# Supplementary Note: Side-Chain Substitutions in a Two-Helix Minibinder Against a PTS Sugar Transporter Subunit IIA

The target is PTS sugar transporter subunit IIA from Lacrimispora sp.

Target sequence: MRIEEIFMKEGGFVKLKGNTKGEILEQMTQALYNGGCIQDKDAFMEALYVRELEGTTSVGEEIAIPHGISDTVKKTAFVYGYHEEGIFYDAGDDQKTKYFFGLAIPSDRSGQIELLSELARKIMQPEFKARLENVTSAEDFLKVL

Starting minibinder sequence: MSKKEKRQVRLLLKRLILIVKLGVIQGGEPKEDVFAEARKMMKEFGVSKKTQKKMMKILREQV

Predicted structure:
């Protein structure tokens, strides 16, 4: 599975606003809904919160990978959100999170391990993170992948 | 290990924890398949065998 093929090419970049986990997750869910990847925003928000309650999705370097498994997901997809100022994403955080990869996973879980593994390989590359700082559109993001 | 290498191992571990929890707990995939992917990534990033054993202990505790 190639991550450039599962990225939501139309509307998959979100310039994030707000300062709470809920606001971040709602904006990413709205983008997935607008792109037709999910049909029920409330169901997907619930899946995201169920996962977040299990433990952090922050992975260091100001990056978080919120994700949800839900019947409302038509196919595996992800969106990229950028928060210019950064937020303290988890309670008690002392470092801000600026780069958000929101993953939507169907209930048959098709491709979920491969998606997260490929994304993890990308973010381990220092040059990838450096290029992310110049992304201002979905088109820009696709060029970085 | 250098400070840079220790940081890289710590970051990889954080990311592997997400993979293992997704695959085993949420996905119901066989533990051996998910752990094999984790070991493959550790080798790809040049993690020593000694450190791989430590990381695998931590990953097994997550599930």
């Amino acid at each position: 599975m190639r991550i450039e093929e599962i990225f939501m090419k139309e509307g998959g970049f979100v310039k994030l606003k707000g300062n709470t986990k809920g606001e971040i997750l709602e904006q990413m869910t709205q983008a997935l809904y607008n792109g037709g990847c999910i049909q029920d925003k409330d169901a997907f928000m619930e899946a995201l919160y169920v996962r977040e309650l299990e433990g952090t999705t922050s992975v260091g370097e100001e990056i978080a990978i919120p994700h949800g498994i839900s019947d409302t997901v038509k196919k595996t997809a992800f969106v990229y959100g950028y928060h210019e100022e950064g937020i303290f994403y988890d309670a008690g955080d002392d470092q801000k999170t600026k780069y958000f990869f929101g993953l939507a996973i169907p209930s048959d879980r098709s491709g979920q391990i491969e998606l997260l593994s490929e994304l993890a390989r990308k973010i381990m590359q220092p040059e990838f993170k450096a290029r992310l700082e110049n992304v201002t559109s979905a088109e820009d993001f696709l060029k970085v992948l | 290990m250098s400070k840079k290498e220790k940081r890289q191992v710590r970051l990889l571990l954080k990311r592997l924890i997400l993979i293992v929890k997704l695959g085993v707990i949420q996905g119901g995939e066989p533990k051996e398949d998910v752990f094999a992917e984790a070991r493959k990534m550790m080798k790809e990033f040049g993690v020593s065998k000694k450190t791989q054993k430590k990381m695998m202990k931590i990953l097994r505790e997550q599930v």

All structures here are computed models, and each effect on binding is a computational call, derived from how a structure prediction model scored the interface, not a laboratory measurement.

## 1. Trial 1: Lys14→Arg

The first trial makes the substitution Lys14→Arg in helix 1 of the starting design. It is predicted to impair binding severely, so the starting design stays the best design so far. Lys14 lies against the target's Val59. The model does not place the variant reliably, so the contacts of Arg14 cannot be read. Both side chains are long and positively charged, and the known contacts do not explain so large a loss.

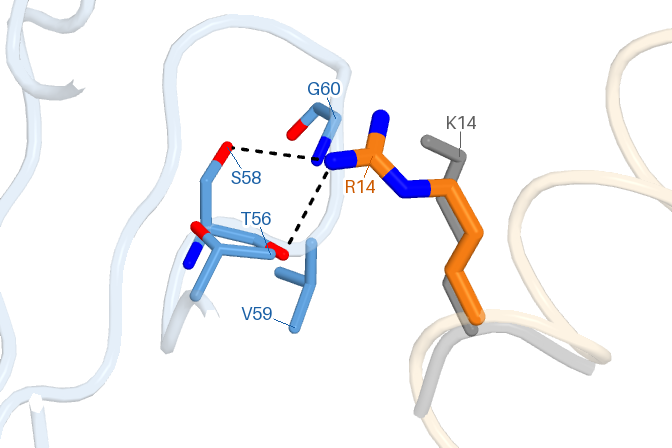
Close-up of Lys14→Arg, with the old side chain in gray, the new one in orange and the target's Thr56, Ser58, Val59 and Gly60 in blue. These views use one predicted model apiece and draw its polar contacts as dashes; some don't hold up in repeat predictions, and the text doesn't count them.

## 2. Trial 2: Ile25→Tyr/Val63→Leu

Two substitutions, Ile25→Tyr near the end of helix 1 and Val63→Leu at the chain's last residue, are made together in the starting design. The modelled interface deteriorates greatly, and neither change is kept. Ile25 only grazes the target's Glu54, while Val63 has no lasting contact with the target. With no dependable pose for the pair, the contacts leave the result unexplained, and the two effects cannot be separated.

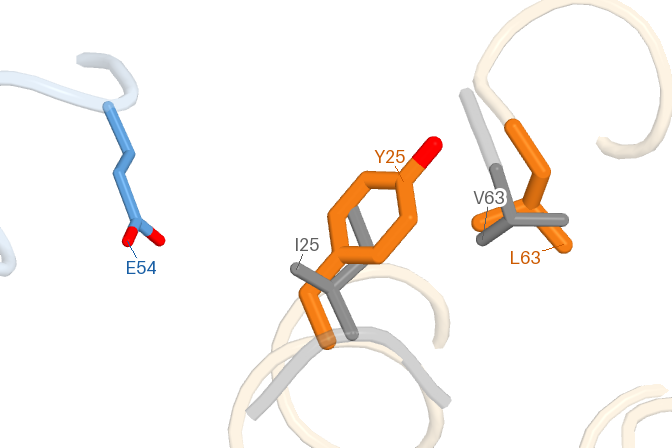
Close-up of Ile25→Tyr/Val63→Leu, showing the target's Glu54.

## 3. Trial 3: Gln26→His

Gln26→His, at the end of helix 1, is tested alone in the starting design. It is expected to reduce affinity by a large margin, and Gln26 is retained. Gln26 sits at the edge of a mixed group of target residues, Arg51, Glu54, His67, Ile69 and Arg109, touching each only lightly. How His26 would meet them is uncertain in the model, and such light contacts do not account for the size of the drop.

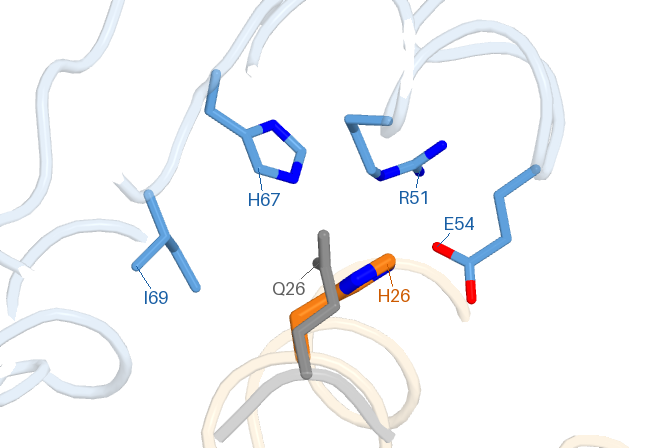
Close-up of Gln26→His, with the variant laid onto the earlier design's pose and the target's Arg51, Glu54, His67 and Ile69 drawn.

## 4. Trial 4: Lys14→Arg/Gln26→His

Here the substitutions from the first and third trials, Lys14→Arg and Gln26→His, are combined in the starting design. The pair is predicted to bind far worse, and the starting design again carries forward. Lys14 rests on the target's Val59, while Gln26 brushes the Arg51 and Glu54 region farther along the helix. Neither substitution rescues the other, and the variant's own contacts remain unresolved.

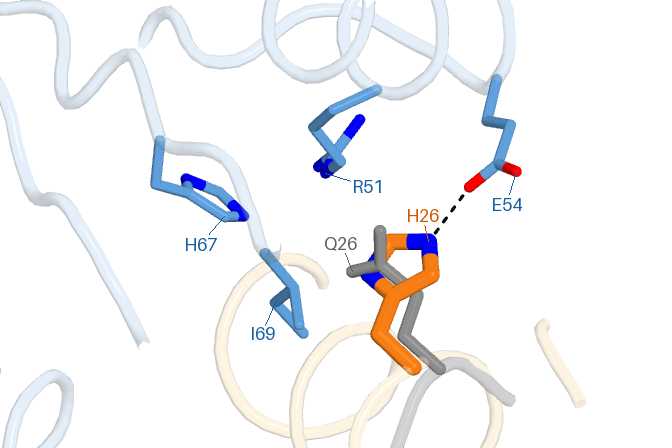
Close-up of the Gln26→His substitution in this pair, with the target's Arg51, Glu54, His67 and Ile69.

## 5. Trial 5: Lys21→Met/Gln26→Ser

Lys21→Met and Gln26→Ser, both in helix 1, enter the starting design together. Binding is predicted to be strongly impaired, so both original residues stay. Lys21 makes only slight contact with the target's Glu54, and Gln26 is similarly peripheral. Replacing Lys21 with Met removes a positive charge near an acidic residue, which may contribute, but the pair does not show which change matters, and the new pose is unreliable.

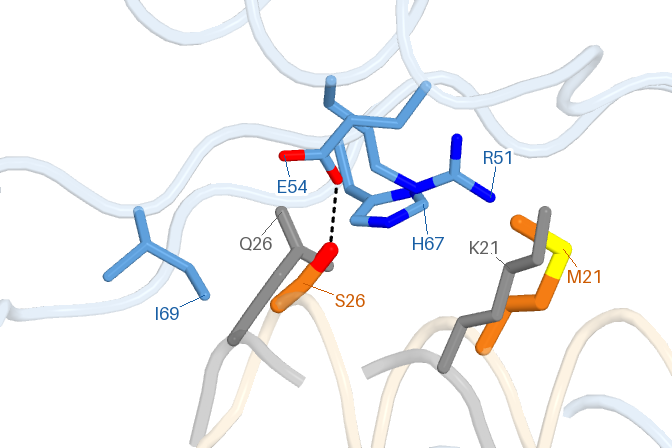
Close-up of Lys21→Met/Gln26→Ser, with the target's Arg51, Glu54, His67 and Ile69.

## 6. Trial 6: Gln8→Phe/Leu11→Tyr

This trial places two aromatic residues in helix 1 of the starting design: Gln8→Phe and Leu11→Tyr. The modelled interface deteriorates sharply, and the pair is dropped. Gln8 lightly touches the target's Met124, whereas Leu11 lies firmly against Gly60 and Glu61. Both replacements are much bulkier, so crowding is a plausible cause. It remains an inference, since the model offers no reliable view of the new contacts.

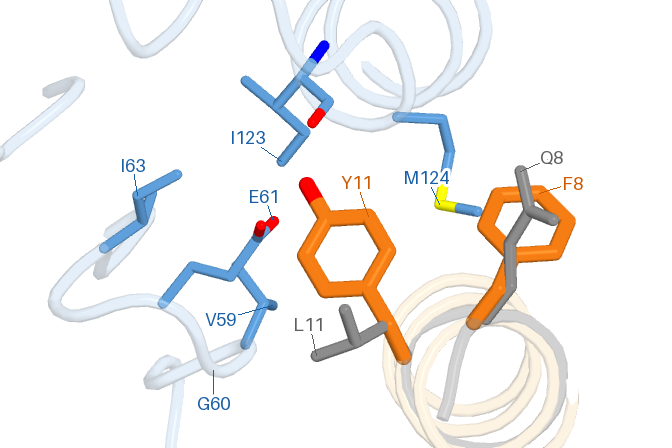
Close-up of Gln8→Phe/Leu11→Tyr, with the variant laid onto the earlier design's pose and the target's Val59, Gly60, Glu61, Ile63, Ile123 and Met124 drawn.

## 7. Trial 7: Gln26→Leu

Gln26→Leu replaces a polar side chain with a nonpolar one in the starting design. It is predicted to bind much worse, and the best design so far is unchanged. The original Gln26 lies loosely beside the target's Arg51, Glu54, His67, Ile69 and Arg109. Leu cannot form side-chain hydrogen bonds, but His and Ser can, and the variants carrying them also fare badly. Loss of polarity is therefore not a sufficient explanation at this position.

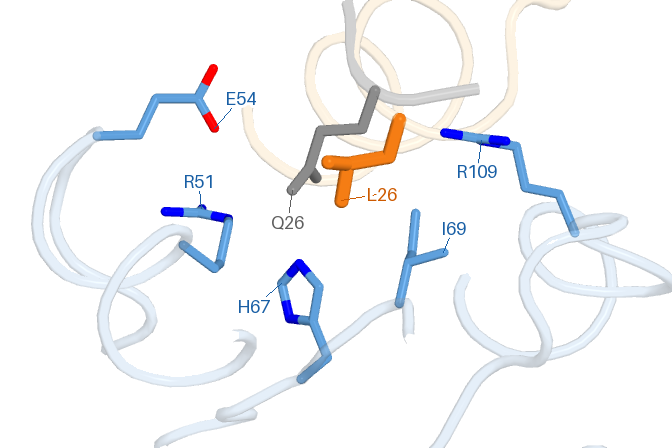
Close-up of Gln26→Leu, with the variant laid onto the earlier design's pose and the target's Arg51, Glu54, His67, Ile69 and Arg109 drawn.

## 8. Trial 8: Leu18→Tyr/Phe45→Tyr

Leu18→Tyr in helix 1 is joined with Phe45→Tyr in helix 2, again in the starting design. The pair is expected to reduce affinity greatly, and neither is adopted. Leu18 packs among the target's Thr57, Val59, Ile65 and His67, and Phe45 covers Arg121 and Met124. Each new side chain brings a polar hydroxyl to a place held by a purely nonpolar group, a possible reason for the loss, though the two contributions are not separated.

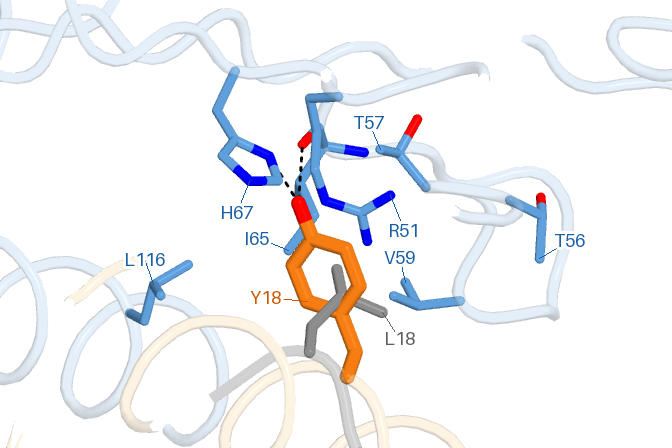
Close-up of the Leu18→Tyr substitution, with the target's Arg51, Thr56, Thr57, Val59, Ile65, His67 and Leu116.

## 9. Trial 9: Leu18→His/Gly23→Trp

Leu18→His and Gly23→Trp are introduced together into helix 1 of the starting design. Binding is predicted to become far worse, and the starting residues remain. Leu18 has the nonpolar packing described above, while Gly23 just reaches the target's Ile113. His is more polar than Leu and Trp is vastly larger than Gly, so either could disturb the fit. The unresolved pose does not say which does.

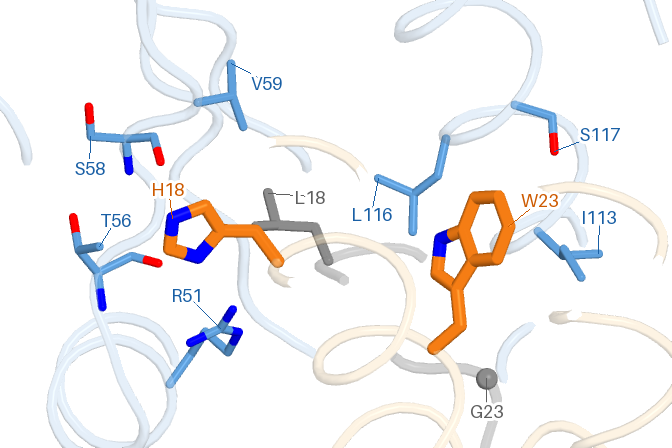
Close-up of Leu18→His/Gly23→Trp, with the target's Arg51, Thr56, Ser58, Val59, Ile113, Leu116 and Ser117.

## 10. Trial 10: Arg7→Met/Met41→Ile

The substitutions are Arg7→Met, near the start of helix 1, and Met41→Ile in helix 2, both in the starting design. The modelled interface suffers a large deterioration, so they are not carried forward. Arg7 packs on the target's Glu61 and forms a salt bridge with it; Met41 packs on Ser117 and Arg121. Uncharged Met cannot keep that salt bridge, which probably costs something, but the share due to Met41→Ile is unknown.

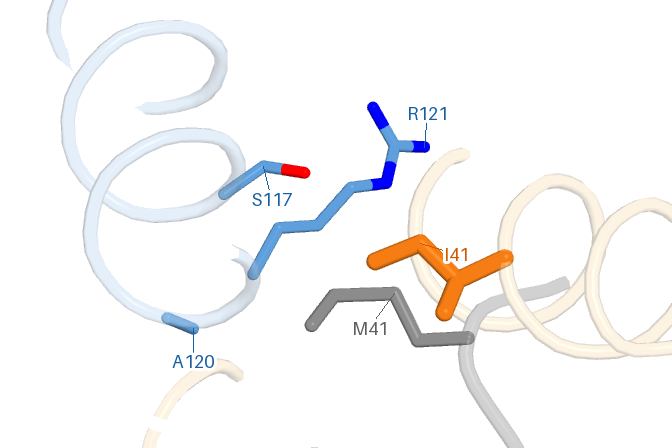
Close-up of the Met41→Ile substitution, with the target's Ser117, Ala120 and Arg121.

## 11. Trial 11: Leu12→Ala/Glu44→Leu

Leu12→Ala in helix 1 and Glu44→Leu in helix 2 are made together in the starting design. The double variant is predicted to bind far worse and is set aside. Leu12 packs on the target's Met124, and Glu44 pairs its negative charge with Arg121. Ala offers less nonpolar surface and Leu has no charge, so both original interactions are likely weakened. Their separate effects cannot be assigned.

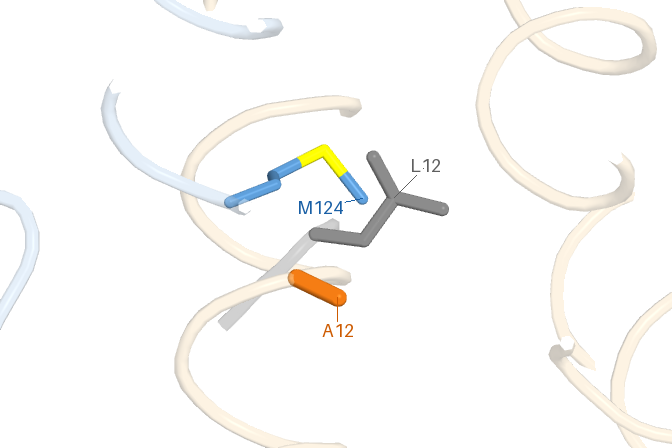
Close-up of the Leu12→Ala substitution, with the target's Met124.

## 12. Trial 12: Leu22→Tyr

Leu22→Tyr is a single substitution in helix 1 of the starting design. It is predicted to improve binding greatly and becomes the best design so far. Leu22 packs on the target's Ile69, Ile105, Gln112 and Leu116. Tyr22 keeps most of this packing, adds His67, Gly111 and Ile113, and forms a hydrogen bond to the backbone of Gly111. A larger aromatic ring with a polar hydroxyl seems to suit this mostly nonpolar site with backbone groups nearby. Elsewhere, the binder's Leu18 now packs on Leu116, and Lys21 hydrogen-bonds to the backbone of Glu54.

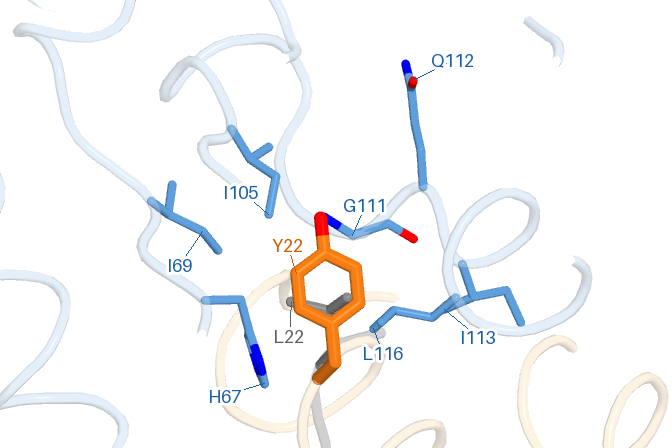
Close-up of Leu22→Tyr, with the target's His67, Ile69, Ile105, Gly111, Gln112, Ile113 and Leu116.

## 13. Trial 13: Phe45→Asn

Phe45→Asn is made in helix 2 of the design that now carries Tyr22. It is expected to reduce affinity by a wide margin, and Phe45 is kept. Phe45 packs on the target's Arg121 and Met124; Asn45 loses Arg121 and keeps only a faint touch on Met124. The smaller, polar side chain probably gives up valuable nonpolar contact. The binder's Met41 gains packing on Ala120, evidently too little to compensate.

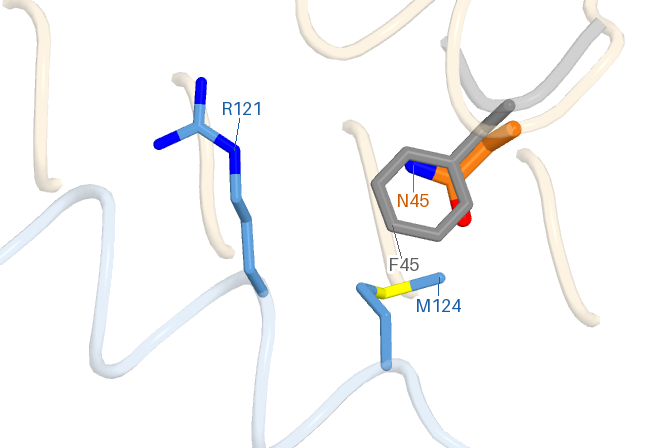
Close-up of Phe45→Asn, with the target's Arg121 and Met124.

## 14. Trial 14: Lys14→Arg/Arg15→Leu

Lys14→Arg returns, now with its neighbor Arg15→Leu, in the Tyr22 design. The modelled interface plainly improves, and both substitutions are carried forward. Arg14 still packs on the target's Val59. Arg15 had a salt bridge with Glu61 and backbone hydrogen bonds to Val59, Gly60 and Ile123; Leu15 gives these up but packs on Val59, Ala120, Ile123 and Met124. A nonpolar side chain plausibly suits those neighbors better, though the pair does not isolate its effect.

Around it, the binder's Gln8 gains a hydrogen bond to the backbone of Met124, and Leu11 shifts from Gly60 toward Val59 and Ile123. Ile19 loses its packing on Ser117.

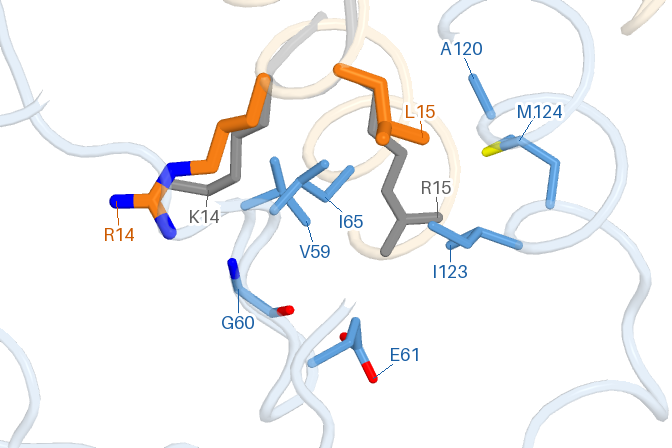
Close-up of Lys14→Arg/Arg15→Leu, with the target's Val59, Gly60, Glu61, Ile65, Ala120, Ile123 and Met124.

## 15. Trial 15: Leu15→Phe

Leu15→Phe revisits the new Leu in helix 1. It is predicted to bind worse, a clear but not extreme step down, so Leu15 stays. Phe15 retains every target contact of Leu15 and adds Ile65. However, the binder's Leu11 loses Ile123, and Lys21 loses its hydrogen bond to the backbone of Glu54, while Ile19 regains Ser117. The bulkier ring may disturb neighboring contacts more than its own extra packing repays.

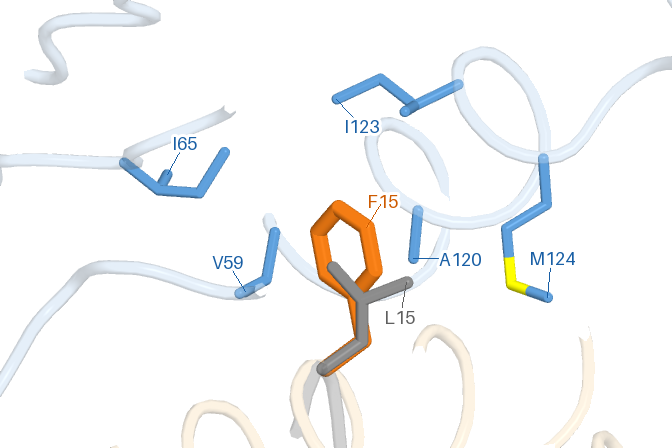
Close-up of Leu15→Phe, with the target's Val59, Ile65, Ala120, Ile123 and Met124.

## 16. Trial 16: Lys21→Leu

Lys21→Leu is tested in the design carrying Arg14, Leu15 and Tyr22. Predicted binding is essentially unchanged, and Lys21 is retained. Lys21 hydrogen-bonds to the backbone of the target's Glu54; Leu21 loses that bond and merely skims Arg51. In exchange, the binder's Gln26 forms a hydrogen bond to Glu54 and Ile19 packs on Ser117. These gains may roughly offset the loss.

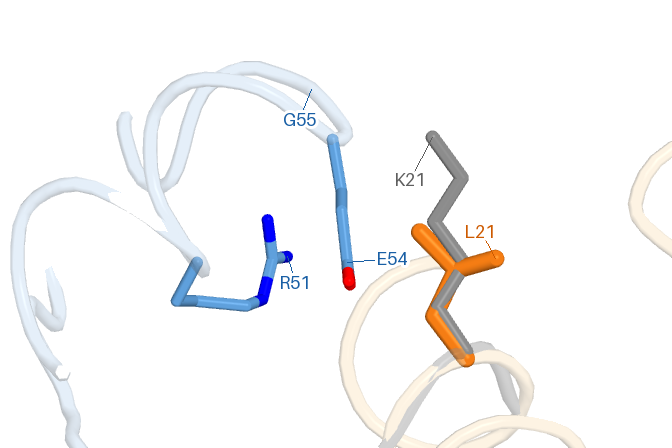
Close-up of Lys21→Leu, with the target's Arg51, Glu54 and Gly55.

## Final design

The overall best is the design from Trial 14, carrying Lys14→Arg, Arg15→Leu and Leu22→Tyr. It is predicted to bind far better than the starting design.

Final minibinder sequence: MSKKEKRQVRLLLRLLILIVKYGVIQGGEPKEDVFAEARKMMKEFGVSKKTQKKMMKILREQV

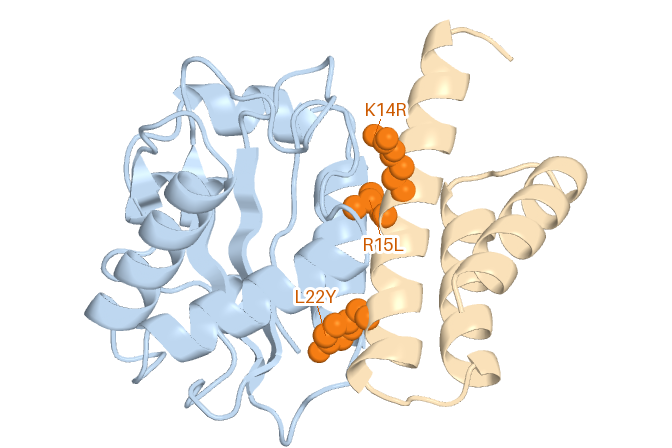
The whole final complex, with the target in pale blue, the binder in pale orange and the side chains that differ from the start as orange spheres.

## What this target wants from a binder

The predictions favor a nonpolar face on helix 1, flanked by well-placed charges. Position 22 has the clearest support: Tyr is strongly favored over Leu against the target's Ile69, Ile105, Ile113 and Leu116. Its hydrogen bond to Gly111 is absent from the final model, so the packing looks like the steadier feature.

At position 15, the predictions favor Leu over Phe beside Val59, Ala120, Ile123 and Met124. Its advantage over Arg is less certain, because Lys14→Arg came with it. That same Lys14→Arg scored poorly in the starting design, so its value appears to depend on context.

Position 18 seems to call for a compact nonpolar residue, and Leu11 and Leu12 supply similar packing, but their replacements were tested only in pairs. In helix 2, Phe45 should stay nonpolar and aromatic: Asn alone is predicted to be costly, and Tyr did poorly in a pair.

For charge, the models pair Arg7 with the target's Glu61, and Glu37 and Glu44 with Arg121. Keeping these pairs is sensible, though no trial isolates their worth. Lys21 can apparently become Leu at little cost in the final design. Gln26 is best left alone, since His and Leu each scored badly in the starting design, for reasons the contacts do not reveal.

The predictions caution against polar groups in the nonpolar packing sites, against extra bulk where neighbors are already well packed, and against assuming that a substitution behaves the same in every background.